# Nanobody design review: cyanobacterial cyclase/dehydrase

The target was a cyclase/dehydrase from Cyanobacteriota.

Target sequence: MMPVAAAAPAARVLLKGKDGTYTASMFVATTPKRAWAVLTNYEGLAGQLPDLKASKLLKRQGNKLELQHTYQAPYTFGRRIQATLEMTETPIRKLSYTLIRGDQIRRLQGSWTITPVQGGVQLRHQIQVDPEVPALMRPIYNDLFETNLQQSMQILRKLMEQPG

Starting nanobody, numbered sequentially along the chain: DVQLVESGGGLVHPGGSLRLSCAASGRTSGIFLMGWFRQAPGKDREFVAAILWRSGSAYYADSVQGRFTISRDNDKNSVYLQMNSLKPEDTAVYYCAAVAGRRRGGFVEFHYYWGRGTQVTVSS

Predicted complex (target, then binder):
Amino acid sequence: MMPVAAAAPAARVLLKGKDGTYTASMFVATTPKRAWAVLTNYEGLAGQLPDLKASKLLKRQGNKLELQHTYQAPYTFGRRIQATLEMTETPIRKLSYTLIRGDQIRRLQGSWTITPVQGGVQLRHQIQVDPEVPALMRPIYNDLFETNLQQSMQILRKLMEQPG
Amino acid sequence: DVQLVESGGGLVHPGGSLRLSCAASGRTSGIFLMGWFRQAPGKDREFVAAILWRSGSAYYADSVQGRFTISRDNDKNSVYLQMNSLKPEDTAVYYCAAVAGRRRGGFVEFHYYWGRGTQVTVSS
């Protein structure tokens, strides 16, 4: 298992949890408004986050929307799988999601929260995922998923800290 | 930059056996997962078996558990699929697949490779 890449102490990803239930958090030197803009740029994040290849808006009604995500991940040998998520937006503060339907995924839900702190924001991602993988594959799936969570946080931080 | 070449397919009667081989060449460093998929006429490609390169741990689709065995030869950068007790529903083109992890700018980037496939036909 690879350790988290060396980062400044204030930029370290704190990952807690196991077996599909995780909380990842990190300080980001940005404004809540900028963090929100990056996080909700759904179609623009596709191709930038490790496993997310496409994000398509299917419909929006108020603060709820449906996205079709296309993933390409090492545990599927790069085969594309699709998931449709319901997103609930609380602007500049919280983004929640649940799985409506998906290939090879029994459960996927979670939330992103943006909390203003001195000098920036605390970005937090809570996630529950239950993939349809053989039991013997679970430890490898968990290792790869945890790596994805850490890398995704670092990518989001870099995007949020760039001048807009 | 990685090429996968399958061999060993053919025609066999129900209950028979075949051994598939897949040789990896080119920039094989970083490959950590290899496996087999198959695609029957009119169906989607489905997972058959996979092996972790370093540990040798293997896992299988339910439909082949107990009949198929995946193995590896690190010296030859090859994986094998021993298929016993073959059934007509095992008829498919079998594809070798590999996943490599490579470092880029402090992150791990995953690369995916597929072979061209080898035909397996199980017929009475």

Every structure and outcome here was computed, and none was measured in a laboratory.

## CDR1 and CDR3 around the target's Pro74, Phe77 and Leu144

The first candidate changed the binder's phenylalanine 32 to isoleucine, in CDR1, where the ring lay against target Leu144. Predicted binding worsened. Ile32 only grazed Leu144, and binder Phe37 and Trp114 lost contact with target Arg79. The shorter side chain probably lacked the ring's reach.

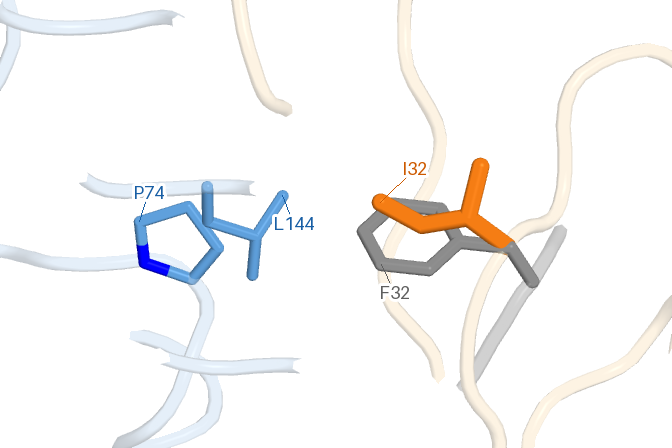
Phenylalanine 32 to isoleucine near target Pro74 and Leu144, with the old side chain gray, the new one orange and target residues blue. In every panel, a dashed line is a polar contact in that particular model; the description keeps to bonds found in a majority of the models.

Valine 99 to leucine lengthened a CDR3 residue touching target Pro74 and Phe77. Computationally, this candidate bound far less favorably than the starting design. No reliable pose emerged, suggesting little room for a longer side chain.

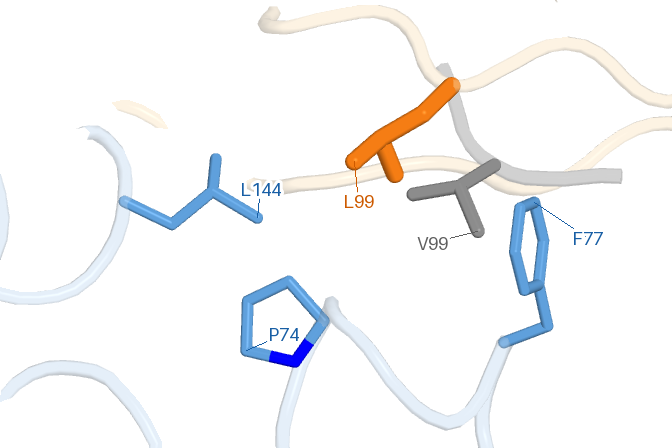
Valine 99 to leucine, with target Pro74, Phe77 and Leu144.

Phenylalanine 110 to tyrosine added a hydroxyl to a CDR3 ring resting on target Pro74 and Leu144. With it, binding was expected to improve, and the mutation was kept. Tyr110 retained those partners, although binder Phe37 lost target Arg79. The hydroxyl may have suited the polar edge of this patch, but no new hydrogen bond explained the gain.

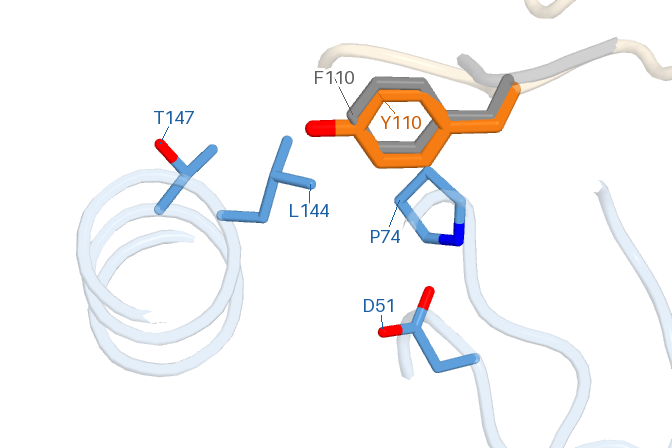
Phenylalanine 110 to tyrosine, with target Asp51, Pro74, Leu144 and Thr147.

Leucine 33 to proline altered a CDR1 contact with target Phe77. The predicted consequence was a large loss of binding. The nanobody could not be placed with confidence, perhaps because proline constrains the backbone and removes its amide hydrogen.

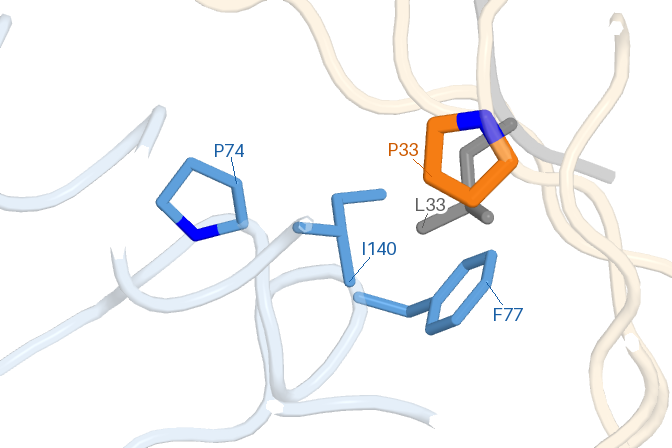
Leucine 33 to proline, with target Pro74, Phe77 and Ile140.

Leucine 33 to phenylalanine came with phenylalanine 107 to isoleucine. Leu33 had touched target Phe77, while Phe107, in CDR3, had covered Gln151, Gln154, Ile155 and Lys158 on a target helix. In the model, the pair bound less favorably than the best design so far. Phe33 added target Pro74, Tyr75 and Met137, but Ile107 retained only Gln151. Losses on the helix may have outweighed those gains, though neither mutation was isolated here.

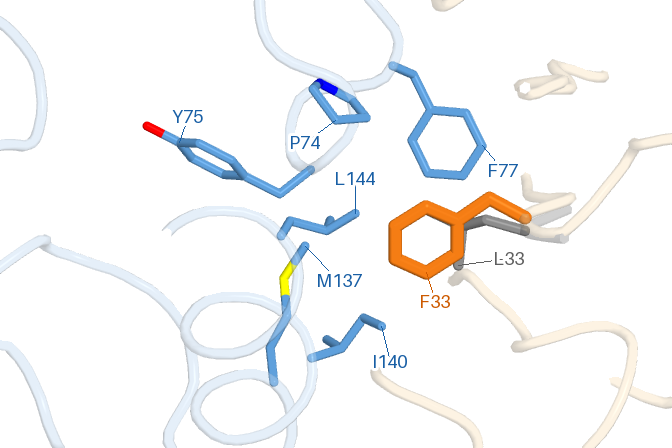
Leucine 33 to phenylalanine, with target Pro74, Tyr75, Phe77 and Met137.

Phenylalanine 32 to arginine put a charge where the binder's ring had met target Leu144. Once it was introduced, binding was predicted to weaken. Arg32 found no lasting partner. Together with the isoleucine result, this suggested a need for both size and hydrophobicity.

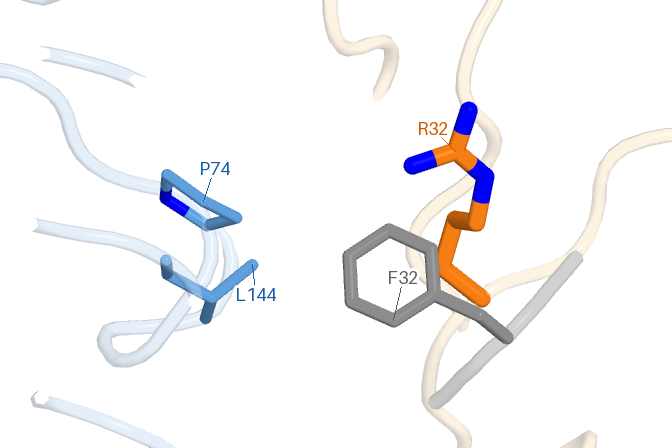
Phenylalanine 32 to arginine, with target Pro74 and Leu144.

## CDR2 and the CDR3 tyrosines

Tyrosine 59 to lysine was paired with a reversion, tyrosine 110 to phenylalanine. In CDR2, Tyr59 had touched target Leu136 and Met137 and hydrogen-bonded to the Leu136 backbone; Tyr110 had met target Pro74 and Leu144. Predicted binding fell sharply, with no dependable pose. Since the starting design had docked with Phe110, the likelier cause was lysine's charge against a hydrophobic surface.

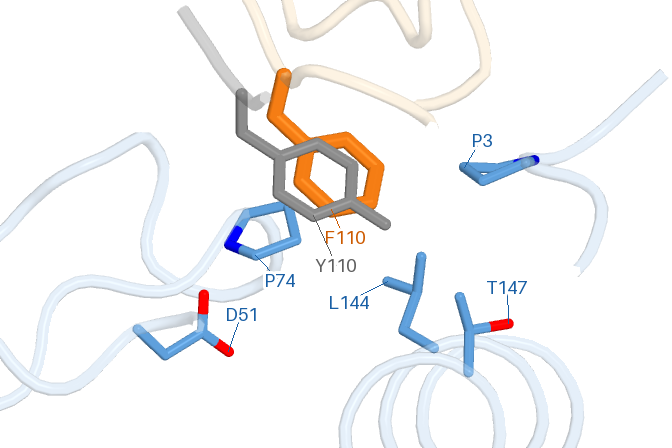
Tyrosine 110 to phenylalanine, with target Asp51, Pro74, Leu144 and Thr147.

Tyrosine 110 to leucine and tyrosine 112 to glycine removed rings from CDR3. The former had touched target Pro74 and Leu144, and the latter Gln72, Ala73, Pro74, Phe77 and Gly78. Computationally, this candidate bound far less favorably. Its placement was uncertain, plausibly because so much aromatic surface had gone, but the separate effects were unresolved.

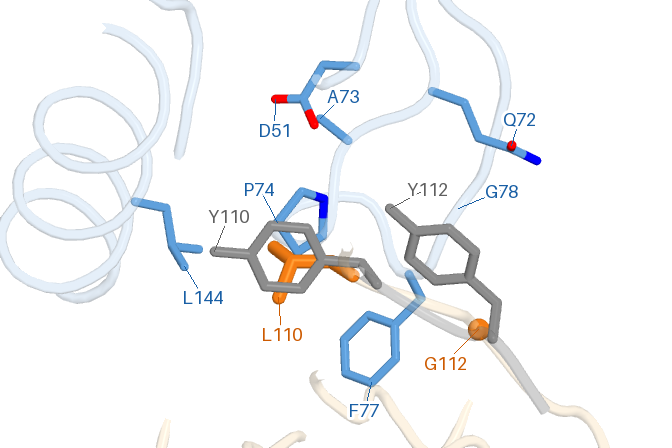
Tyrosine 110 to leucine and tyrosine 112 to glycine, overlaid on the earlier design's pose, with target Gln72, Pro74, Phe77 and Leu144.

Leucine 52 to glutamine made a CDR2 contact with target Ile140 more polar. With this mutation, binding was expected to strengthen, and it was carried forward alongside Tyr110. Gln52 still touched Ile140, binder Phe32 now reached it too, and binder Phe37 regained target Arg79. Glutamine may have packed through its methylenes while offering its amide to water.

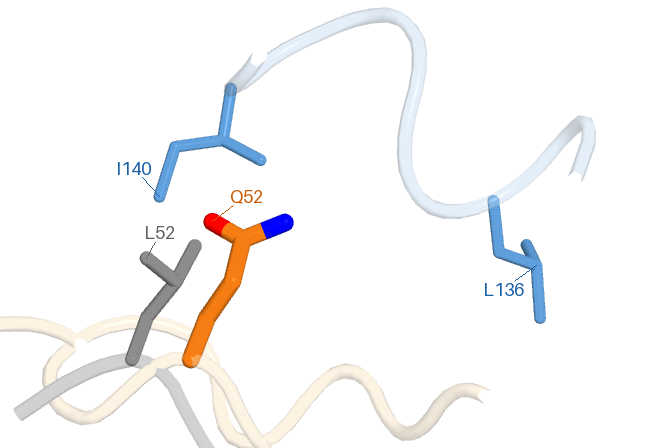
Leucine 52 to glutamine, with target Leu136 and Ile140.

## The periphery and the target's Gln151 helix

Isoleucine 31 to leucine changed a CDR1 residue with no persistent target contact. The predicted effect was weaker binding. Leu31 also lacked a partner, while binder Leu33 gained target Ile140. These contacts did not explain the decline.

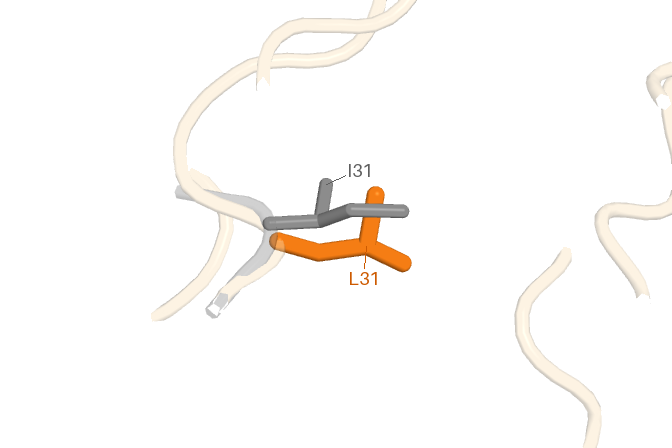
Isoleucine 31 to leucine, with no target residue near enough to draw.

Phenylalanine 107 to glycine removed the binder's ring from target Gln151, Gln154, Ile155 and Lys158. As modelled, it bound far less favorably than the best design so far. Gly107 merely brushed Gln151, and binder Phe37 lost target Arg79. The ring appeared to anchor CDR3 on the helix.

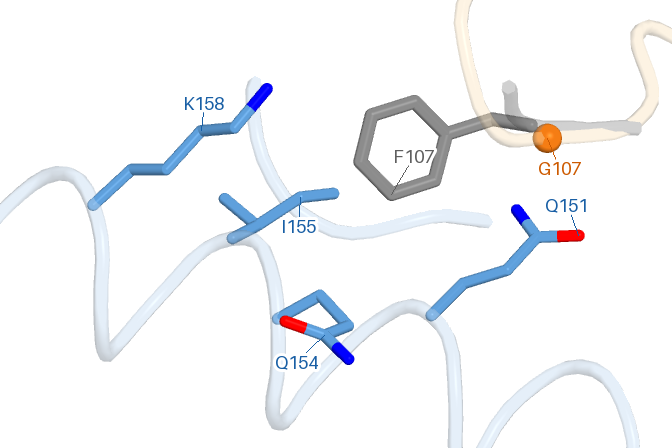
Phenylalanine 107 to glycine, with target Gln151, Gln154, Ile155 and Lys158.

Glycine 101 to arginine enlarged a CDR3 position that had no regular target partner. Binding was expected to stay about the same, and the mutation was not kept. Arg101 made no stable contact either and probably faced solvent.

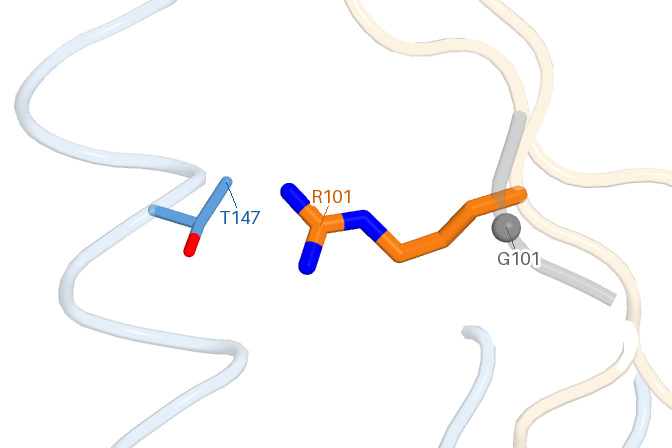
Glycine 101 to arginine, with target Thr147.

Valine 108 to isoleucine altered a CDR3 residue whose backbone hydrogen-bonded to target Gln151. Predicted binding held roughly level, and valine stayed. Ile108 made the same bond, which presumably depended little on the side chain.

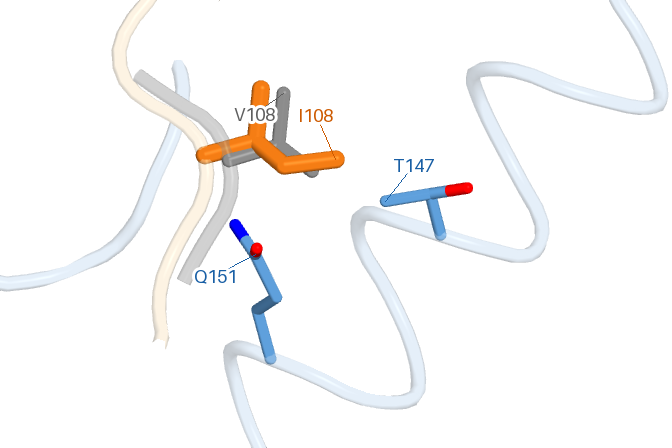
Valine 108 to isoleucine, with target Thr147 and Gln151.

Alanine 58 to isoleucine accompanied phenylalanine 107 to tyrosine. Ala58, in CDR2, had skimmed target Leu136, while Phe107 had lain along the Gln151 helix. Computationally, the pair bound less favorably. Ile58 remained marginal, and binder Leu33 gained target Ile140. Tyr107 kept target Gln151, Gln154 and Ile155 but lost Lys158. The hydroxyl may have shifted the ring, though either mutation could have been responsible.

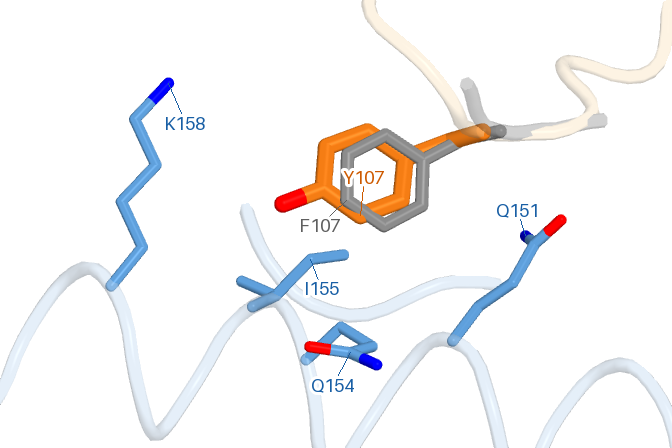
Phenylalanine 107 to tyrosine, with target Gln151, Gln154, Ile155 and Lys158.

## The target's Phe77 loop and Met137 patch

Leucine 33 to phenylalanine, at the binder's contact with target Phe77, was now tried alone in the design carrying Gln52. Binding was predicted to weaken greatly. Phe33 kept Phe77 and added target Ile140, so contacts alone did not explain the loss. The ring may have crowded the site, and could also have harmed the earlier pair containing it.

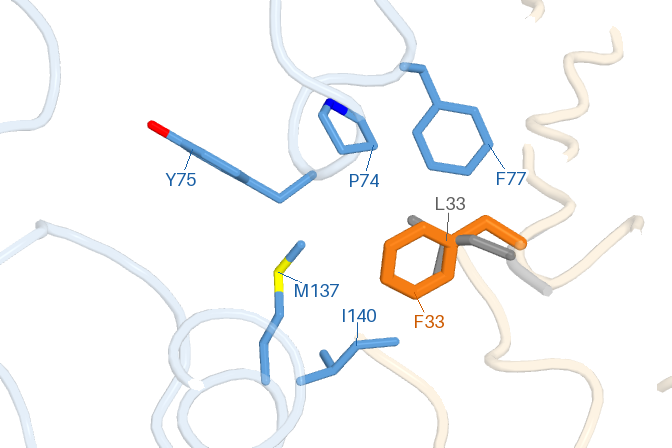
Leucine 33 to phenylalanine, with target Pro74, Tyr75, Phe77, Met137 and Ile140.

Tyrosine 112 to arginine replaced the binder's ring against target Gln72, Ala73, Pro74, Phe77 and Gly78. The computed result was much poorer binding, without a trustworthy pose. A flexible, charged chain probably could not substitute for a broad ring against this loop.

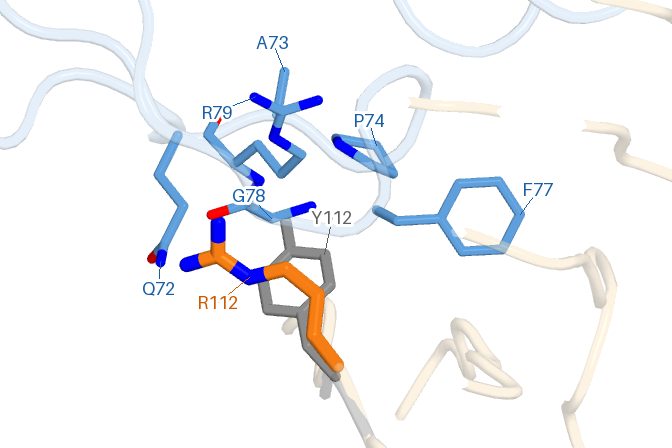
Tyrosine 112 to arginine, overlaid on the earlier design's pose, with target Gln72, Ala73, Pro74, Phe77, Gly78 and Arg79.

Glycine 35 to asparagine added a side chain where CDR1 lightly touched target Phe77. In the model, this candidate bound far less favorably. No convincing complex formed, suggesting that glycine had left space the target's ring needed.

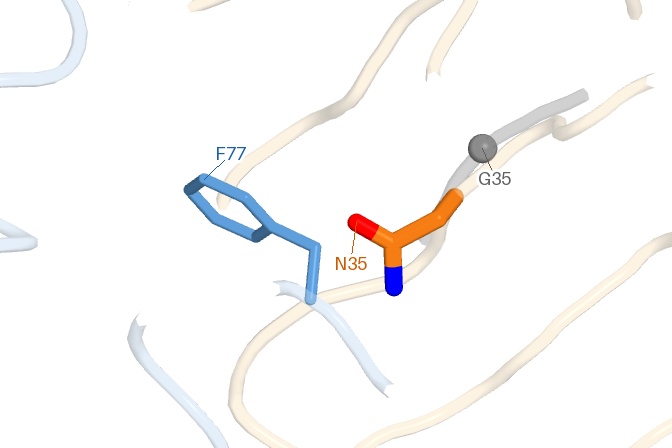
Glycine 35 to asparagine, with target Phe77.

Methionine 34 to arginine came with tyrosine 59 to tryptophan. Met34, in CDR1, had grazed target Phe77, and Tyr59 by then rested on target Pro134 and Met137. With both introduced, binding was expected to improve, and both were kept. Arg34 remained peripheral, while Trp59 held the old contacts and added target Ile140, which binder Phe32 lost. The larger ring may have covered this hydrophobic patch better, but neither mutation was tested alone.

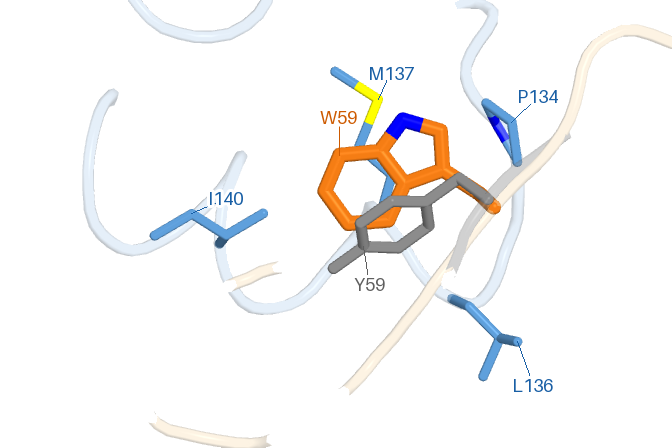
Tyrosine 59 to tryptophan, with target Pro134, Leu136, Met137 and Ile140.

## The whole interface

The best design overall carried Arg34, Gln52, Trp59 and Tyr110. It was predicted to bind far better than the starting nanobody, with a confidently modelled interface.

Final sequence: DVQLVESGGGLVHPGGSLRLSCAASGRTSGIFLRGWFRQAPGKDREFVAAIQWRSGSAWYADSVQGRFTISRDNDKNSVYLQMNSLKPEDTAVYYCAAVAGRRRGGFVEYHYYWGRGTQVTVSS

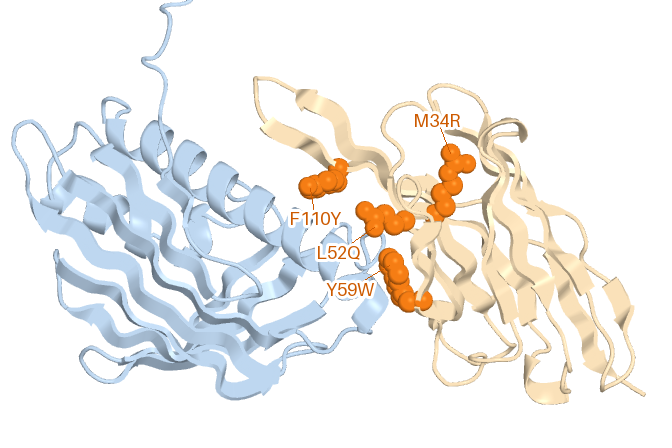
The final complex, with the target pale blue, the binder pale orange and side chains that differ from the start as orange spheres.

The predictions favored a snug, largely hydrophobic enclosure for target Phe77, built from binder Leu33, Phe37, Ala50, Ala97, Val99 and Tyr112, with Gly35 apparently leaving room. Around it they favored aromatic binder residues: Phe32 and Tyr110 against target Pro74 and Leu144, Phe107 along the Gln151 helix, and Trp59, tested only with Arg34, over Pro134, Met137 and Ile140. Glutamine was preferred to leucine at binder position 52. Backbone hydrogen bonds tied binder Arg45 to target Arg79 and binder Val108 to target Gln151.

The predictions argued against extra bulk at binder positions 33, 35 and 99, proline at 33, leucine at 31, loss of the rings at 32, 107 and 112, and probably lysine at 59. Larger side chains at 101 and 108 were tolerated but brought no predicted gain.